A nanobody against ribosomal protein S24e

The nanobody covers a helix and neighbouring strand and loop residues on 30S ribosomal protein S24e from a Euryarchaeota archaeon, a surface that mixes charged and hydrophobic side chains. All structures and binding changes described here come from computation, not experiment.

Target sequence: MQVIERKDNPLLDRVEIRFVWDHPNSSTPKLEEMVSAATKIEPGANSELVFVKDVSTRYGMPRTTGLALIYASEEAASIEPSYIVGRHNKFRGEDGASDEPAKPEEESQSTDEQEEGGDE

Starting nanobody: QVQLVQSGGGLVQAGGSLRLSCAASVRLDSISEMGWYRQAPGKQRELVADIFSSGGELYADSGKGRFTISRDNAKNTVYLQMNRLKPEDTAVYYCHAETLRYGGREAWGQGTQVTVSS

Here is the predicted structure of the unmutated complex.
């Protein structure tokens, strides 16, 4: 993962990271992996308050781009739409952790990552 | 519980190379990510490199371009190749793993001293 742009947004109490993930000899990164990588890049980040969106993989290129939003608190994170929260909850917490949603790898191509809760 | 056994390390001259190894007690495909942290005396433990189950790699700036993380699934082992070592790379290096489960259980290796002399 390479950081293209880091923006501190004090009005929303979050950090906004534009990133590129090159995967020439690997599969497309999972949402959980992108969240983990963003958490490890940003000092003091809480992985449960990190949301990855705008994920896109260019056709014919082993390269994925995305946006990581890193919130300072649960209160700050409350502005995230419920469908985004739902996508991330599929790999968070200890309840239901063994579920295999159909499609973290499929987010590489489109705005389908905007789907509300349907990935159960 | 995942157990991590480290090998490699030791004393090397500046400009030299070392390869660290970390063997896991379970198959790597059950581990969501493995990687390396280091801690120099009087400093906080910091990320060095990470490799994800997808094969994606993450490098801290301190070793970028000099260090390469890799894995061998047949041996359940992750490697850190460290080239062009500098005295400031002197630290204890720890292997780290997280499982694929939510709230990820983590494991740490025993630590390996790397000393780079000028």
């Amino acid at each position: 993962m390479q950081v293209i742009e880091r923006k501190d947004n004090p009005l929303l109490d979050r950090v906004e990271i534009r990133f590129v993930w090159d995967h020439p000899n690997s599969s497309t990164p999972k949402l959980e992996e992108m969240v983990s990588a963003a958490t490890k890049i940003e000092p003091g980040a809480n992985s449960e308050l990190v949301f990855v969106k705008d994920v896109s993989t260019r056709y014919g290129m082993p390269r994925t781009t995305g946006l990581a939003l890193i919130y300072a608190s649960e209160e700050a994170a409350s502005i995230e739409p419920s469908y985004i929260v739902g996508r991330h909850n599929k790999f968070r917490g200890e309840d239901g952790a063994s579920d295999e949603p159909a499609k973290p790898e499929e987010e590489s191509q489109s705005t389908d990552e905007q789907e509300e809760g349907g990935d159960e | 519980q995942v157990q991590l056994v480290q090998s490699g390390g030791g004393l090397v001259q500046a400009g030299g190379s070392l390869r660290l190894s970390c063997a896991a007690s379970v198959r790597l495909d059950s581990i969501s990510e493995m990687g390396w942290y280091r801690q120099a005396p009087g400093k906080q433990r910091e990320l060095v490199a990470d490799i994800f189950s997808s094969g994606g790699e993450l490098y801290a700036d301190s070793g970028k371009g000099r260090f390469t993380i890799s894995r061998d699934n047949a041996k359940n082992t992750v490697y850190l190749q460290m080239n062009r070592l500098k005295p400031e790379d002197t630290a204890v290096y720890y292997c780290h793993a997280e499982t694929l489960r939510y709230g990820g259980r983590e494991a740490w290796g025993q630590g390996t001293q790397v000393t780079v002399s000028s």

Numbering runs sequentially along each chain, not by an antibody scheme. At the start, CDR2 supplies most of the contact: binder Phe52 and Leu58 lie against the helix, while Ser53 and Ser54 hydrogen-bond to target Glu33. Binder Glu33 and Asp50 pair with target Lys40. Each mutant is built on and compared with the current lead, initially this design.

Mutant 1. What does G55L in CDR2 do? Prediction: Computed binding drops sharply. Binder Gly55 only grazes target Ser26, and with leucine there is no reliable model of the complex. The loop may need glycine's small size or backbone freedom.

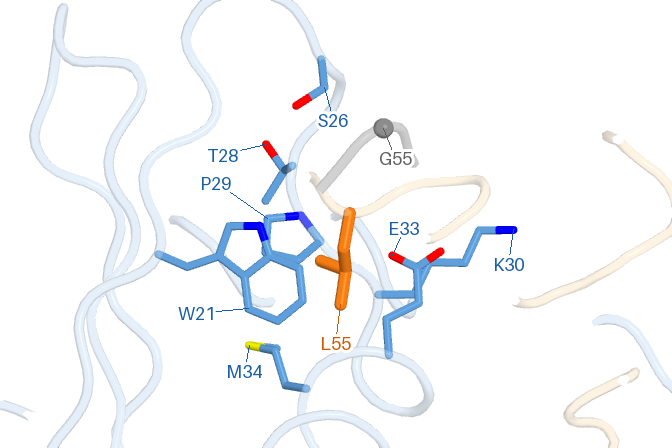
G55L overlaid on the earlier pose, with the old residue gray, the new orange and target residues, including Ser26 and Pro29, blue. In every panel, a dashed line is a polar contact in that particular model; the discussion ignores those that don't recur across predictions.

Mutant 2. How do S53D, L100A and Y102M fare together? Prediction: Computed binding is about level, and the current lead stays. Binder Asp53 trades serine's hydrogen bonds to target Glu33 for a like-charge encounter. In a shifted pose, binder residue 102 leaves target Arg92 and Gly93 for Val35, Ser36, Ser47 and Phe91, and binder Arg101 meets target Glu32. Position 100 has no lasting contact either way. Gains and losses may cancel.

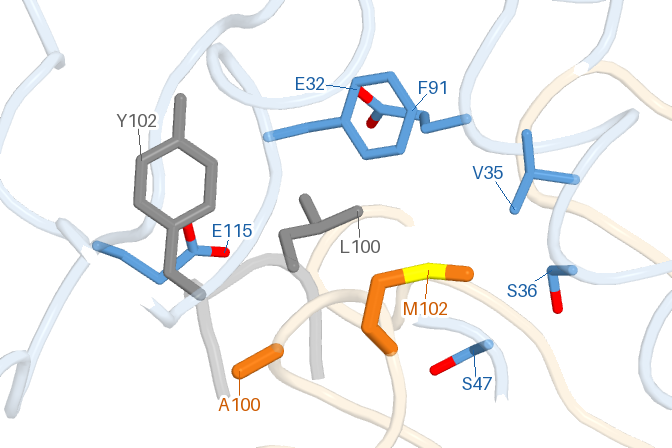
Y102M and L100A, with the old binder overlaid on the new pose, near target Glu32, Val35 and Phe91.

Mutant 3. What follows from E33R in CDR1? Prediction: The swap is expected to diminish binding greatly. Binder Glu33 hydrogen-bonds to target Ser36 and forms a salt bridge with Lys40, whereas the mutant cannot be placed with confidence. Arginine is probably repelled by that lysine.

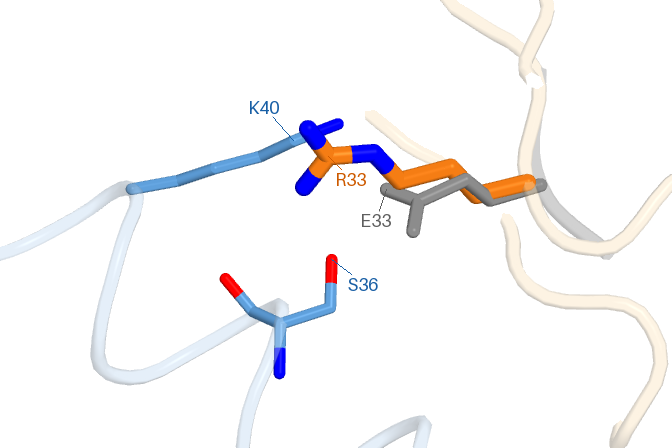
E33R overlaid on the earlier pose, beside target Ser36 and Lys40.

Mutant 4. What happens with S54E in CDR2? Prediction: Computed binding falls steeply. Binder Ser54 hydrogen-bonds to target Glu33 and the backbone of Ser27. No dependable pose emerges with glutamate, plausibly because it sets one acid against another.

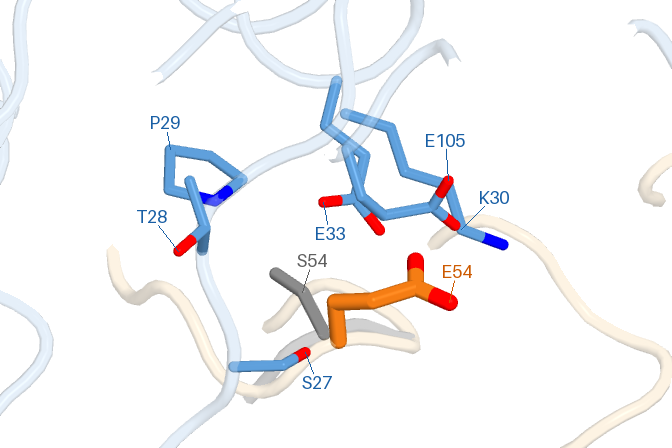
S54E overlaid on the earlier pose, near target Ser27 and Glu33.

Mutant 5. What is the effect of S32R with E33D in CDR1? Prediction: Computed binding goes up, and both swaps enter the current lead. Binder Ser32 merely brushes target Glu33, but Arg32 lies along target Glu32, forms a salt bridge with it and hydrogen-bonds to Ser36. The shorter binder Asp33 loses its bond to target Ser36 yet keeps the bridge to Lys40. The added charge pair may help, though the swaps are not separated here.

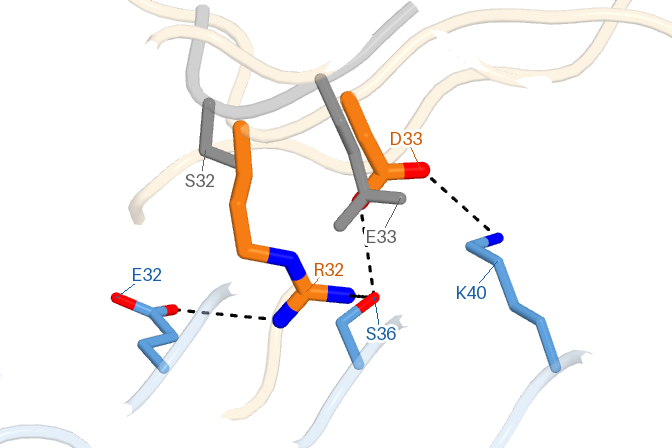
S32R and E33D with target Glu32, Ser36 and Lys40.

Mutant 6. How does S54I compare? Prediction: Computed binding goes down. Isoleucine rests against target Trp21, Pro29 and Glu33 and makes a backbone hydrogen bond to Ser26, while binder Arg32 gains contact with target Glu33. However, serine's bonds to target Ser27 and Glu33 vanish, as does one from binder Ser53 to that glutamate. The new packing apparently cannot repay the lost polar contacts.

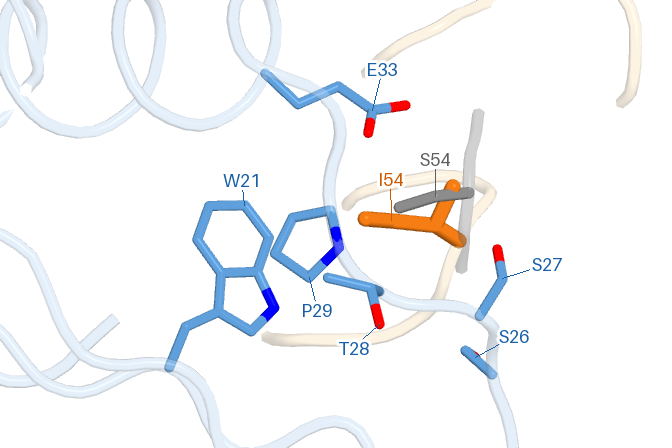
S54I among target Trp21, Ser26, Pro29 and Glu33.

Mutant 7. What comes of F52Y in CDR2? Prediction: The swap is predicted to boost binding and joins the current lead. The ring still touches target Trp21, Glu33, Ser36 and Ala37, and tyrosine adds hydrogen bonds to Ser36 and the backbone of Ala37. In this pose, the hydroxyl seems to find partners without disturbing the packing.

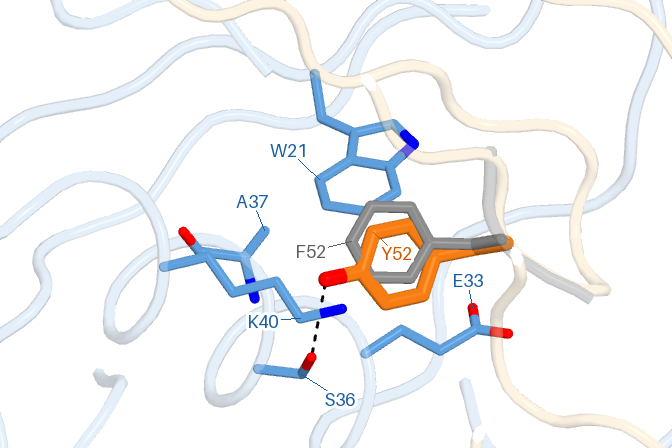
F52Y with target Trp21, Glu33, Ser36 and Ala37.

Mutant 8. What do D29E, R32S and Y52F do together? Prediction: There is a large fall in computed binding. Binder position 29 has no stable contact before or after. Removing binder Arg32 costs its links to target Glu32 and Ser36, removing the tyrosine hydroxyl costs bonds to target Ser36 and Ala37, and the pose moves. These polar losses are the likely cause, in unknown shares.

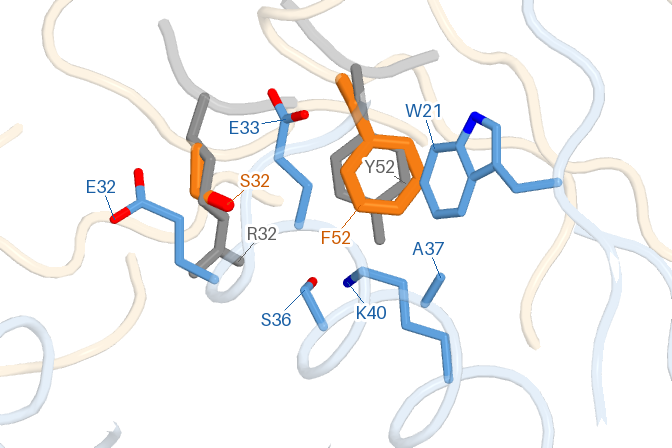
R32S and Y52F near target Trp21, Glu32, Ser36 and Ala37.

Mutant 9. How does L58P in CDR2 fare? Prediction: It diminishes computed binding severely. Binder Leu58 covers target Ala37, Lys40 and Ile41, and the proline version finds no convincing pose. Proline has less reach and no backbone NH, so it may both uncover this patch and distort the binder's backbone.

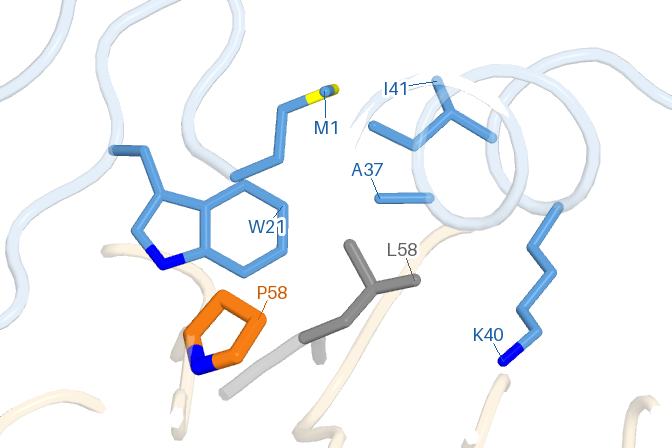
L58P beside target Ala37, Lys40 and Ile41.

Mutant 10. What results from R32S with S53I? Prediction: Computed binding goes far down. Binder Ser32 again lacks arginine's bonds to target Glu32 and Ser36, and binder Ile53 only skims target Glu33, to which serine donates a hydrogen bond. The pose changes, bringing binder Leu58 onto target Met1. Taking polar partners from both target glutamates probably outweighs that gain.

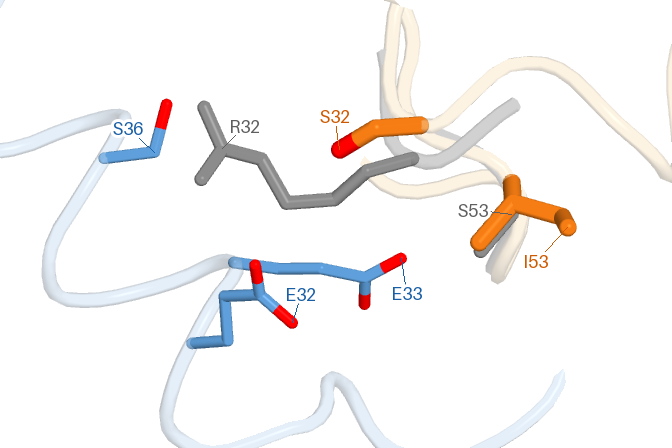
R32S and S53I with target Glu32, Glu33 and Ser36.

Mutant 11. What happens with G56L, Y102W and R105P? Prediction: The trio boosts computed binding and is carried forward. Binder Gly56 hardly reaches the target, whereas Leu56 nestles among target Trp21, His23, Pro29 and Glu33. In CDR3, Tyr102 has no lasting contact by this stage, but Trp102 spreads over target Glu32, Val35, Ser47, Phe91 and Arg92 and hydrogen-bonds to Glu48. Binder position 105 stays unengaged. As the pose shifts, binder Glu57 gains a backbone bond to target Trp21, binder Leu58 meets target Met1, and binder Glu98 pairs with target Lys40. Binder Tyr52 stops packing against target Ala37, and binder Ser53 and Ser54 lose bonds to target Glu33 and Ser27, respectively. Covering two largely nonpolar patches plausibly explains the gain, but no single swap can be credited.

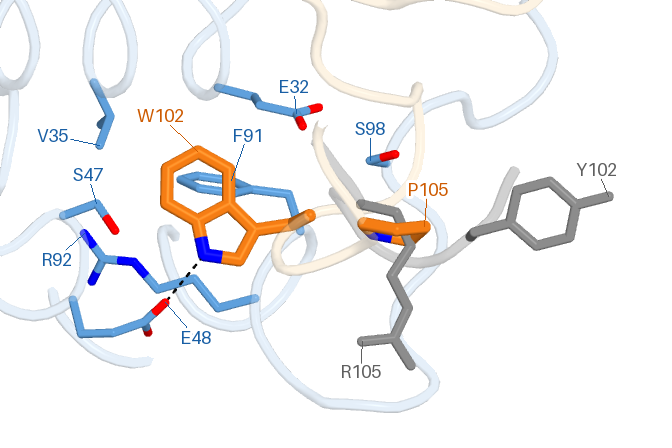
Y102W and R105P, with the old binder overlaid on the new pose, and target Val35, Glu48, Phe91 and Arg92.

Mutant 12. What follows from Y52G, L100Y and R101F? Prediction: Computed binding plunges. Binder Leu100 and Arg101 have little or no target contact, while Tyr52 sits against target Trp21, Glu33 and Ser36. The mutant yields no trustworthy complex. Losing the central ring is a likely reason, although the CDR3 swaps may contribute.

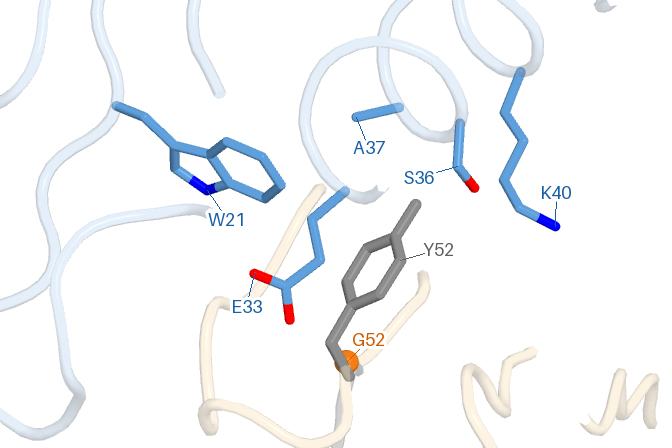
Y52G overlaid on the earlier pose, near target Trp21, Glu33 and Ser36.

Mutant 13. How do G55Y, L56F and Y59R in CDR2 compare? Prediction: Together they are predicted to diminish binding greatly. Binder Phe56 keeps leucine's contacts with target Trp21 and Pro29 but not His23 or Glu33. Binder positions 55 and 59 lose faint touches with target Ser26 and Met1. Target Trp21 also loses binder Tyr52's packing and Glu57's bond, and target Lys40 loses binder Glu98. The bulkier loop may seat poorly.

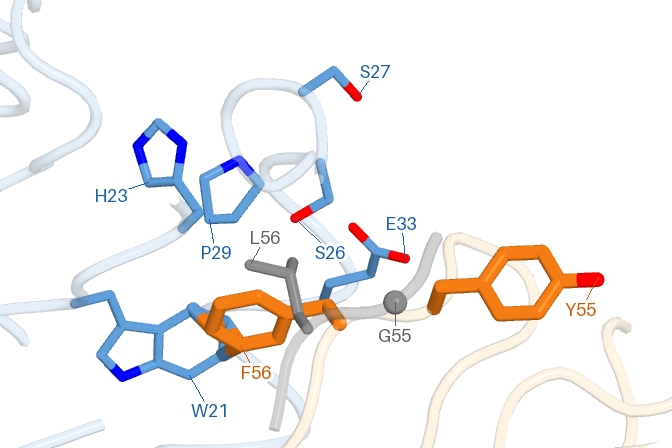
G55Y and L56F near target Trp21, His23, Ser26 and Pro29.

Mutant 14. What does L56R do alone? Prediction: Computed binding declines. Arginine gains a salt bridge to target Glu33 and a hydrogen bond to the Ser27 backbone, and still lies against Trp21 and Pro29. Yet leucine's packing with target His23 and Glu33 goes, along with binder Glu57's bond to target Trp21. Nonpolar fit seems to matter more here than charge pairing.

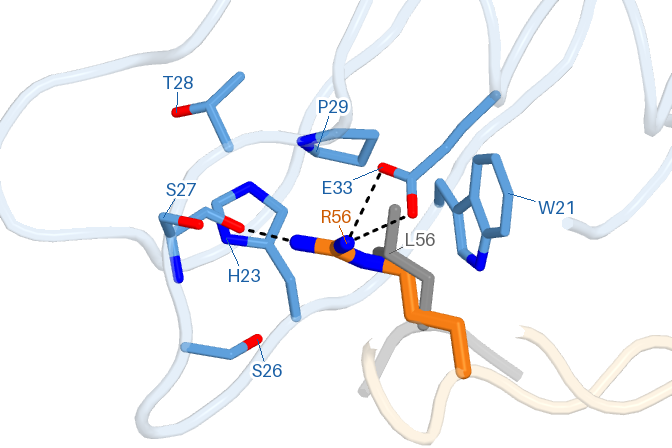
L56R among target Trp21, His23, Ser27 and Glu33.

Mutant 15. What is the effect of R32V with L100Y? Prediction: The pair lowers computed binding. Neither new side chain holds a steady contact, so arginine's bonds to target Glu32 and Ser36 disappear, as does leucine's light touch on Glu32. Binder Trp102 also loses its bond to target Glu48. Valine's lack of reach and charge is a plausible, though not isolated, cause.

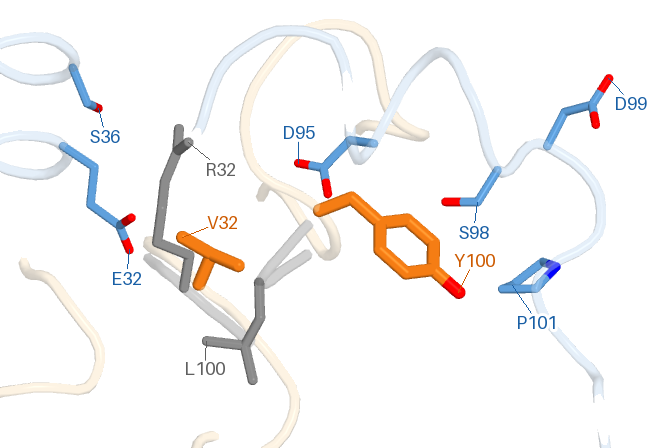
R32V and L100Y with target Glu32 and Ser36.

Mutant 16. What does Y52F do by itself? Prediction: Computed binding is essentially unchanged, and the current lead keeps tyrosine. Phenylalanine preserves the packing against target Trp21, Glu33 and Ser36 but gives up the hydrogen bonds to Ser36 and Ala37. The ring appears sufficient here, and the contacts do not explain why the hydroxyl matters more in mutant 7.

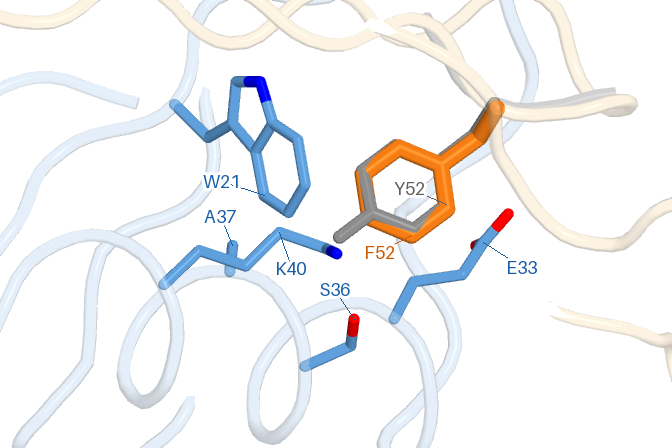
Y52F with target Trp21, Glu33, Ser36 and Ala37.

The best design overall is mutant 11, carrying S32R, E33D, F52Y, G56L, Y102W and R105P. Its predicted binding is far above that of the starting nanobody, and its interface is modelled with moderate confidence.

Final sequence: QVQLVQSGGGLVQAGGSLRLSCAASVRLDSIRDMGWYRQAPGKQRELVADIYSSGLELYADSGKGRFTISRDNAKNTVYLQMNRLKPEDTAVYYCHAETLRWGGPEAWGQGTQVTVSS

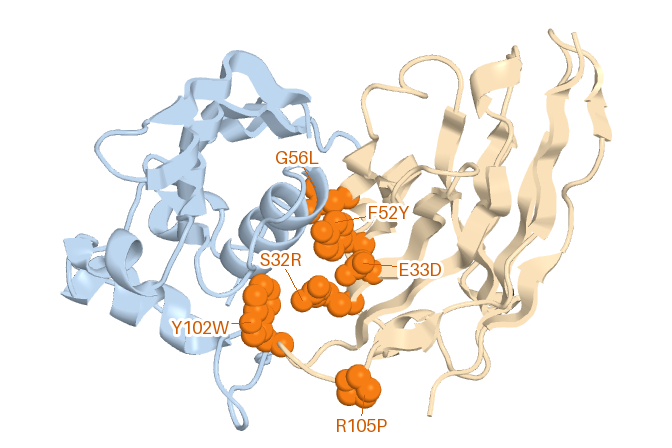
The final complex, with the target pale blue, the binder pale orange and side chains that differ from the start as orange spheres.

For this target, the predictions favor a hydrophobic centre: an aromatic ring at binder position 52, leucine at 56 against target Trp21, His23 and Pro29, and leucine at 58 over target Ala37 and Ile41. Tryptophan at 102 extends the interface to target Val35 and Phe91, though it is never tested alone. Around these they favor complementary polar groups, with binder Arg32 facing target Glu32, binder Ser54 bonding to target Glu33, and acids at binder 33 and 98 beside target Lys40.

The predictions disfavor arginine at binder 33 or 56, glutamate or isoleucine at 54, bulk at 55 and proline at 58. Every combination that removes binder Arg32 or the ring at 52 also lowers computed binding.